# Design review: a minibinder against a transposon-related Burkholderiales protein

Target sequence: MDPFADAWSVIEGWLIAEPGVSANELMDRLARMIPDAYAKKAQLRTLQRRVKAWRVERVKEMVLGSLRKHAATPTEA

Starting binder sequence: SNERAYREFKRAFDRLARRLRDDPEKFARIVLNILEIARPAPEEDDNPEVAEAYDDAIAVARSRGATVRQRAEALKRFFRVFLGVED

Computed backbone of the complex, before any changes:
């Protein structure tokens, strides 16, 4: 049971555009956008955990991407 | 686990630091970008060690005299504290 499943693509889009945005700000946006689901902001702790996990994974991807960009390996241009 | 996530990050990041050791300004920009993505929110993470390690990593990354090694060690210390990984 994921309270953010239907909204996650929107949330991820905001995180990509604004990497430093807080889970509180994201929750405020969801409450305005989808008040039937999020106006009470009851799932803030769950959103905080999801965003932290997303950020850790994003950092890993960024480091690996930078390695590819600056690598001089035989299998890459 | 957090230990495994930290080790995988550290392994990749140490390789990146070695590859960019001759371009410290680019490395500093990468470190600052990483810190922006991983910025702990005060209302979400009230552990003072996390906030202290974050502020230290920012200060080191912005220091004009810091080496690539110094910037890398500060960022790794932050992620160790952020993920709750011992030593």
């Amino acid at each position: 049971m994921d309270p953010f499943a239907d909204a996650w693509s929107v949330i991820e889009g905001w995180l990509i555009a604004e990497p430093g945005v807080s889970a509180n700000e994201l929750m405020d946006r969801l409450a305005r956008m989808i008040p039937d689901a999020y106006a009470k902001k009851a799932q803030l702790r769950t959103l905080q955990r999801r965003v932290k996990a997303w950020r850790v994974e994003r950092v890993k991807e960024m480091v690996l991407g930078s390695l590819r960009k600056h690598a001089a390996t035989p299998t890459e241009a | 686990s957090n230990e495994r996530a930290y080790r995988e990050f550290k392994r990749a990041f140490d390789r990146l630091a070695r590859r960019l050791r001759d371009d410290p300004e680019k490395f500093a920009r990468i470190v600052l970008n990483i810190l922006e993505i991983a910025r702990p929110a005060p209302e979400e993470d009230d552990n003072p060690e996390v906030a202290e390690a974050y502020d230290d990593a920012i200060a080191v990354a912005r220091s004009r005299g810091a080496t690539v090694r110094q910037r890398a060690e500060a960022l790794k210390r932050f992620f160790r504290v952020f993920l709750g990984v011992e030593d």

The target was a Burkholderiales protein annotated as an element of external origin with a transposon-related function, and the sequence shown may be a single domain of it. The binder was an 87-residue helical minibinder. All structures and binding outcomes here were predicted by computation, and none was measured.

The site ran mainly along a target helix, where V56, V59, M62, V63, L64 and L67 formed a hydrophobic surface. The basic target residues K52, R55, R58 and K60 lay toward one end, and a loop carrying H70 and A71 followed the other. In the starting model, binder helix 1 covered the stretch from V59 to A71, while helices 2 and 4 met the stretch from K52 to M62. An acidic binder segment, E43 to D45, reached target A23, N24, Q48 and K52.

Each trial was made from, and compared with, the best design so far, called the baseline. Mutations always refer to the binder.

## Trial 1: A12D

Binder A12, in helix 1, only grazed target V63, L64 and L67. With aspartate in its place, predicted affinity rose, and A12D entered the baseline. D12 rested against target L64. The longer side chain may have closed a gap at the edge of the hydrophobic surface while leaving its carboxylate within reach of water.

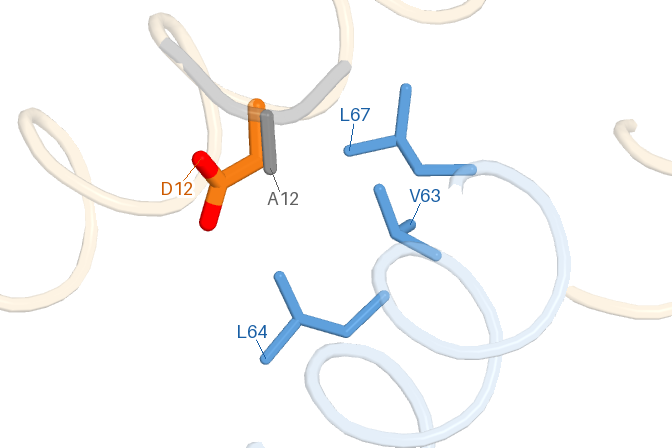
A12D is shown with the old side chain in gray, the new one in orange, and target V63, L64 and L67 in blue. Only one of the repeated predictions is pictured each time, with dashes for its possible hydrogen bonds; the text counts only contacts that most of the models share.

## Trial 2: R15K

Binder R15, also in helix 1, lay against target L67. Lysine left predicted affinity about the same and was not kept. K15 still met L67, probably because either residue can offer leucine an aliphatic stem.

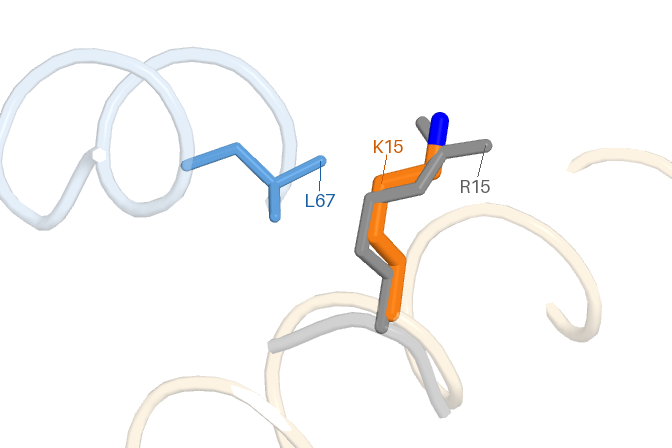
R15K is shown beside target L67.

## Trial 3: A41S + R64P

Neither binder A41, in helix 2, nor R64, in a loop, was in steady contact with the target. The predicted effect of the pair was neutral, and the baseline stood. S41 and P64 formed no lasting contacts either, which suggests that both positions were peripheral to the interface.

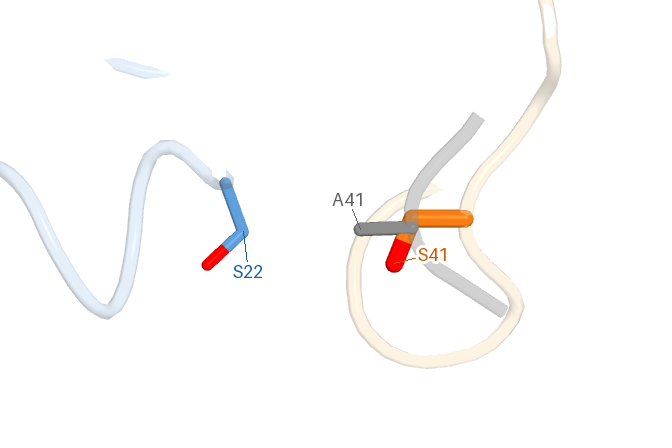
A41S is shown with target S22.

## Trial 4: L83W

In helix 4, binder L83 sat against target V56. Predicted affinity fell with tryptophan, so leucine stayed. W83 still touched V56, while the salt bridge between binder E8 and target K60 disappeared. The bulky indole may have shifted the way the helices met, although the contacts do not establish a cause.

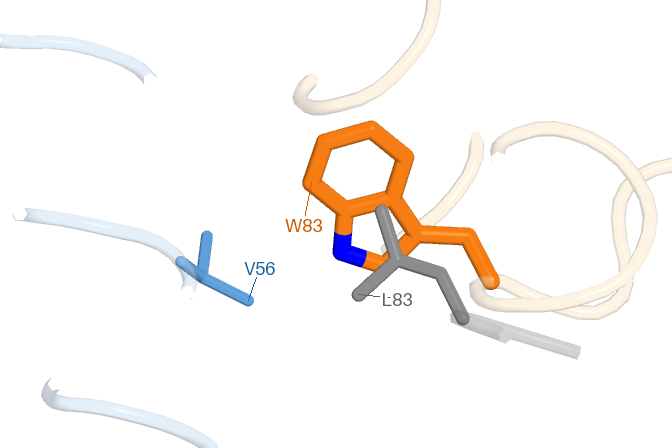
L83W is shown next to target V56.

## Trial 5: L16W

Binder L16, in helix 1, contacted target S66 and L67. The predicted effect of tryptophan was strongly negative, and the mutation was dropped. The modeled pose was too uncertain to assign contacts to W16. One plausible explanation is that the space against the target helix could not hold so large a ring system.

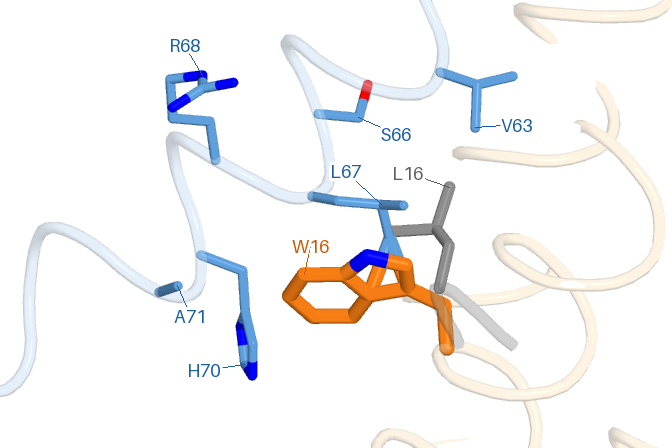
L16W is shown among target V63, S66, L67, R68, H70 and A71.

## Trial 6: L16V

The same binder leucine, lying against target S66 and L67, was next changed to valine. Predicted affinity hardly moved, and L16 remained. V16 reached both target residues, though binder D12 lost touch with target L64. Taken with trial 5, this suggests that position 16 accepted a smaller aliphatic group much more readily than added bulk.

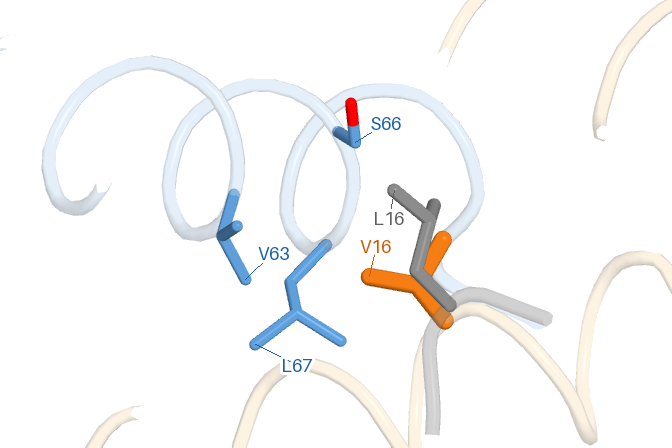
L16V is shown with target V63, S66 and L67.

## Trial 7: F79Y

Binder F79, in helix 4, leaned on target V59. Tyrosine had a positive predicted effect and joined A12D in the baseline. Y79 preserved the V59 contact. Elsewhere, binder E43 gained a hydrogen bond to target S22 and contact with N24, while binder E8 lost its salt bridge to target K60. No partner appeared for the new hydroxyl, so the benefit may have come indirectly, from a small change in how the binder was seated.

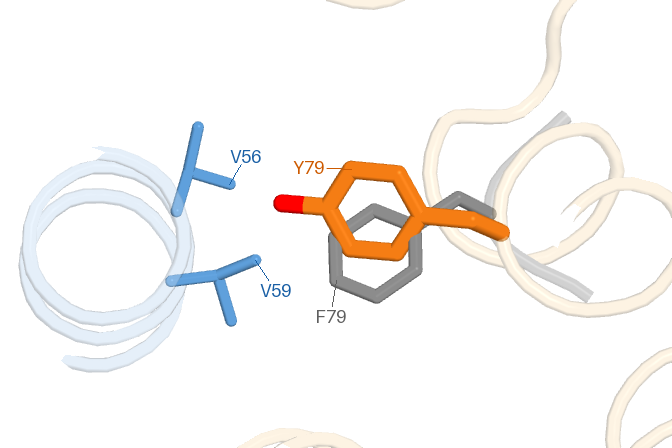
F79Y is shown alongside target V56 and V59.

## Trial 8: N33K

In helix 2, binder N33 touched target M62. Predicted affinity was essentially unchanged with lysine, which was not carried forward. K33 touched M62 as well, so this contact apparently did not depend on the asparagine amide.

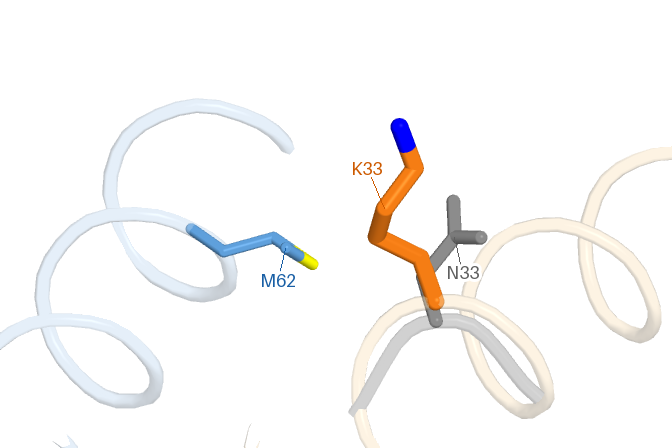
N33K is shown beside target M62.

## Trial 9: D23R

Binder D23 sat in a loop with no consistent target partner. Reversing its charge had a neutral predicted effect, and aspartate was retained. R23 just brushed target H70, probably too lightly to matter.

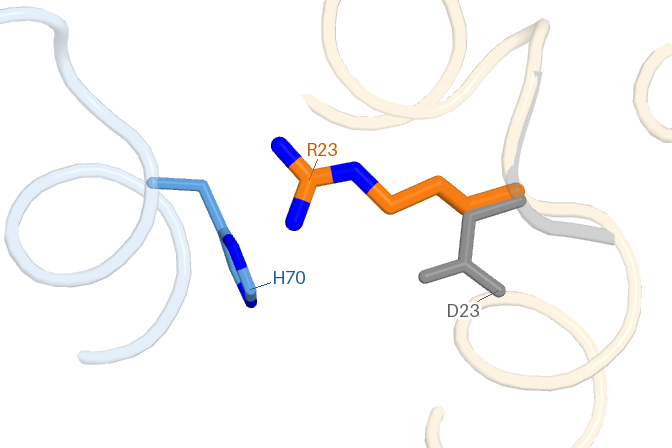
D23R is shown with target H70.

## Trial 10: D12L + I37L

In the baseline, binder D12 lay against target L64 and L67. Binder I37, in helix 2, made a backbone hydrogen bond to target R55 and nestled among R55, R58, V59 and M62. When both became leucine, predicted affinity fell sharply, and the pair was discarded.

L12 kept only target L64, and L37 kept only R58 and V59, without the hydrogen bond. Helix 1 contacts also shifted: binder F9 traded target V63 for V56 and K60, binder E8 regained its salt bridge to K60, and binder R19 left target A71. The bond from binder E43 to target S22 was lost too. Such widespread changes suggest that the binder had slipped along the site, but this trial alone could not apportion the loss between the mutations.

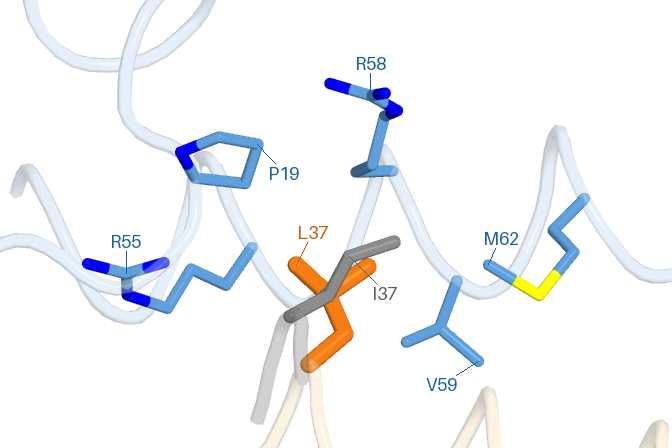
I37L is shown with target P19, R55, R58, V59 and M62.

## Trial 11: E8N + F82L

Binder E8, in helix 1, by now only skimmed target K60. Binder F82, in helix 4, rested on target K52 and made a backbone hydrogen bond to it. The combined predicted effect was negative, and neither mutation was kept.

N8 had no stable contact, and L82 retained the hydrogen bond but no longer packed against K52. Binder I37 lost target V59, while binder E44 picked up target N24. Removing the aromatic ring may have loosened this part of the interface, though a contribution from E8N could not be excluded.

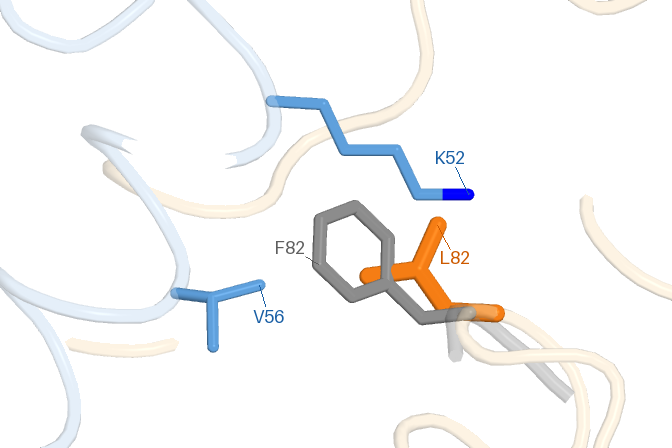
F82L is shown near target K52 and V56.

## Trial 12: I37L

Binder I37, with its backbone hydrogen bond to target R55 and its packing against R55, R58, V59 and M62, was now mutated alone. Predicted affinity fell, and isoleucine stayed.

L37 kept the hydrogen bond and the contacts with target R58, V59 and M62, but packed against P19 instead of R55. Binder E43 again lost its bond to target S22. Because leucine and isoleucine are isomers, the preference probably reflected shape, with the β-branched side chain fitting better beside R55. The fall was smaller than in trial 10, which shared this baseline, implying that D12L had done further harm there, at least alongside L37.

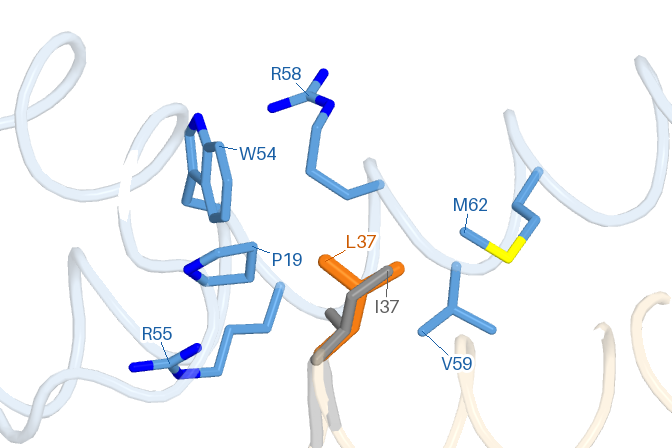
I37L is shown among target P19, W54, R55, R58, V59 and M62.

## Trial 13: K76I + F82W

Both positions lay in binder helix 4. K76 had no steady target contact, whereas F82 met target K52 through packing and a backbone hydrogen bond. Predicted affinity rose, and both mutations passed into the baseline.

I76 remained out of steady contact. W82 kept the hydrogen bond and spread across target K52, R55, V56 and V59. Binder F13 gained target V63, and binder P40 gained target G20 and S22. Meanwhile, binder E43 lost target S22 and N24, and binder E44 stopped packing against target A23. A broad indole can cover both valines and the aliphatic stems of basic residues, which offers a plausible explanation, but neither mutation was tested alone and the gain belonged to the pair.

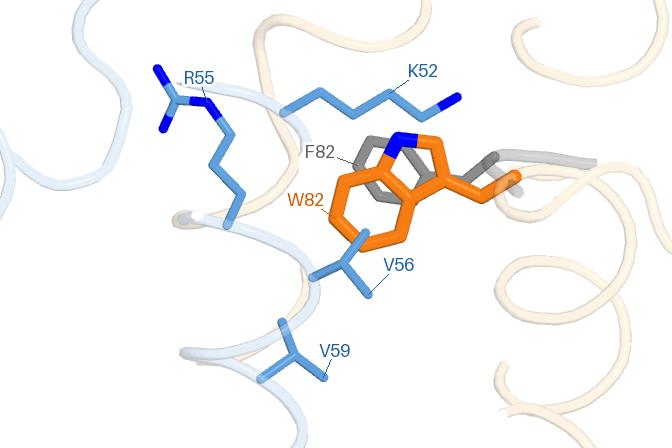
F82W is shown with target K52, R55, V56 and V59.

## Trial 14: I34L

Binder I34, in helix 2, contacted target V59. Leucine made no appreciable difference to predicted affinity and was not adopted. L34 reached target M62 and V63 as well as V59. Binder F9 also gained target K60, and binder Y79 formed a hydrogen bond to the backbone of target V56. The contacts do not explain why these additions brought no benefit.

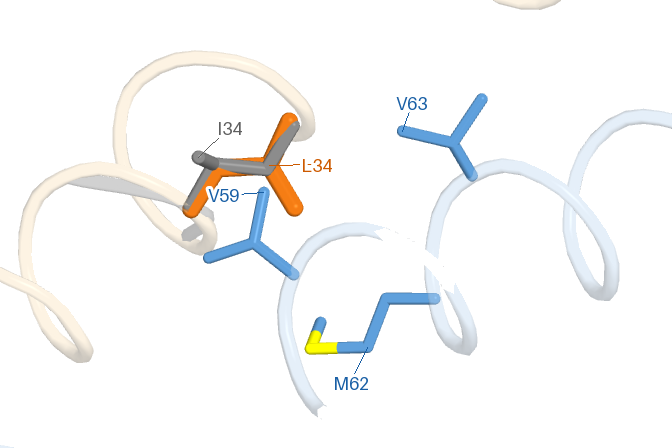
I34L is shown beside target V59, M62 and V63.

## Trial 15: R15E

Binder R15, still resting on target L67, was changed to glutamate. The predicted effect was neutral, leaving the baseline as it was. E15 maintained the L67 contact, while binder D12 lost target L64. Since arginine, lysine and glutamate performed similarly, charge seemed to matter little here.

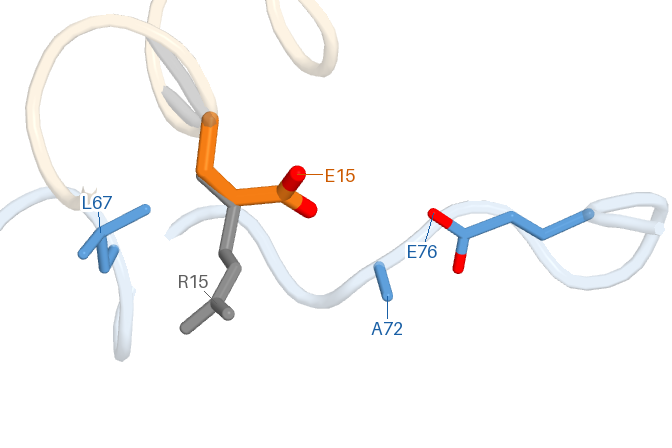
R15E is shown with target L67, A72 and E76.

## Trial 16: E44Y

At the end of helix 2, binder E44 formed a hydrogen bond to the backbone of target A23. Predicted affinity fell steeply with tyrosine, and glutamate was retained. Y44 lacked that bond and lay against target Q48, V51 and K52, while binder P40 lost target G20, S22 and R55. The carboxylate had probably anchored this end of the helix, a role that the ring's new packing could not replace.

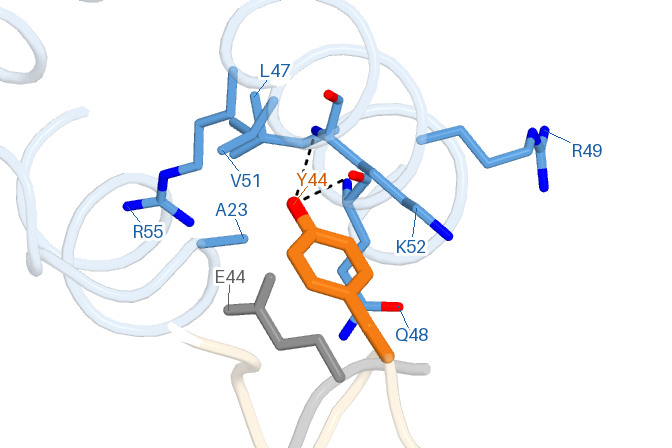
E44Y is shown among target A23, L47, Q48, R49, V51, K52 and R55.

## The final design

Final binder sequence: SNERAYREFKRDFDRLARRLRDDPEKFARIVLNILEIARPAPEEDDNPEVAEAYDDAIAVARSRGATVRQRAEALIRFYRVWLGVED

The best design was the baseline established in trial 13, carrying A12D + K76I + F79Y + F82W. Its predicted affinity was far above that of the starting binder, and its interface was modeled with confidence.

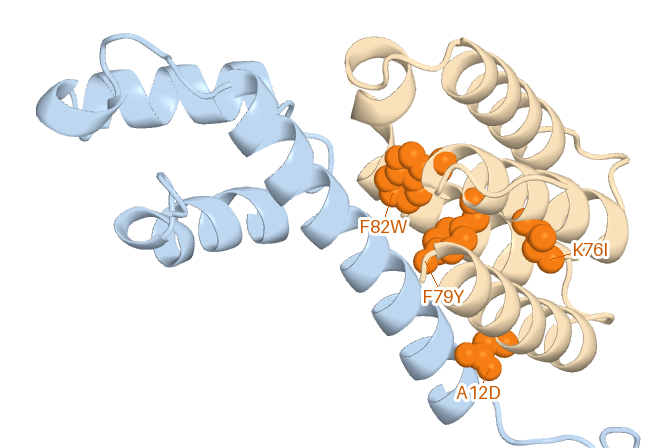
The whole final complex is shown with the target in pale blue, the binder in pale orange, and side chains that differ from the start as orange spheres.

## What this target wants from a binder

The predictions favored close-fitting hydrophobic coverage of the target helix from V56 to L67, supplied by binder F9, F13, L16, I34, I37, Y79, W82 and L83. They preferred isoleucine to leucine at binder position 37 and tyrosine to phenylalanine at 79. Tryptophan at 82, spanning target K52 to V59, was favored in combination with I76. At position 12, aspartate did better than alanine despite its hydrophobic neighbors.

Polar contacts framed this core in the final model. At one end, binder R19 bonded to the backbone of target L67 and H70 and formed a salt bridge with E76. At the other, binder R39 and E44 bonded to the backbone of target G20 and A23, respectively, and binder D45 and D46 paired with target K52 and R45. Of these binder residues only E44 was varied, and the predictions strongly favored it over tyrosine.

The models tolerated either charge at binder position 15, valine at 16, lysine at 33 and leucine at 34. They argued against tryptophan at 16 or 83, tyrosine at 44, leucine at 37 (especially with leucine at 12), and the pair E8N + F82L.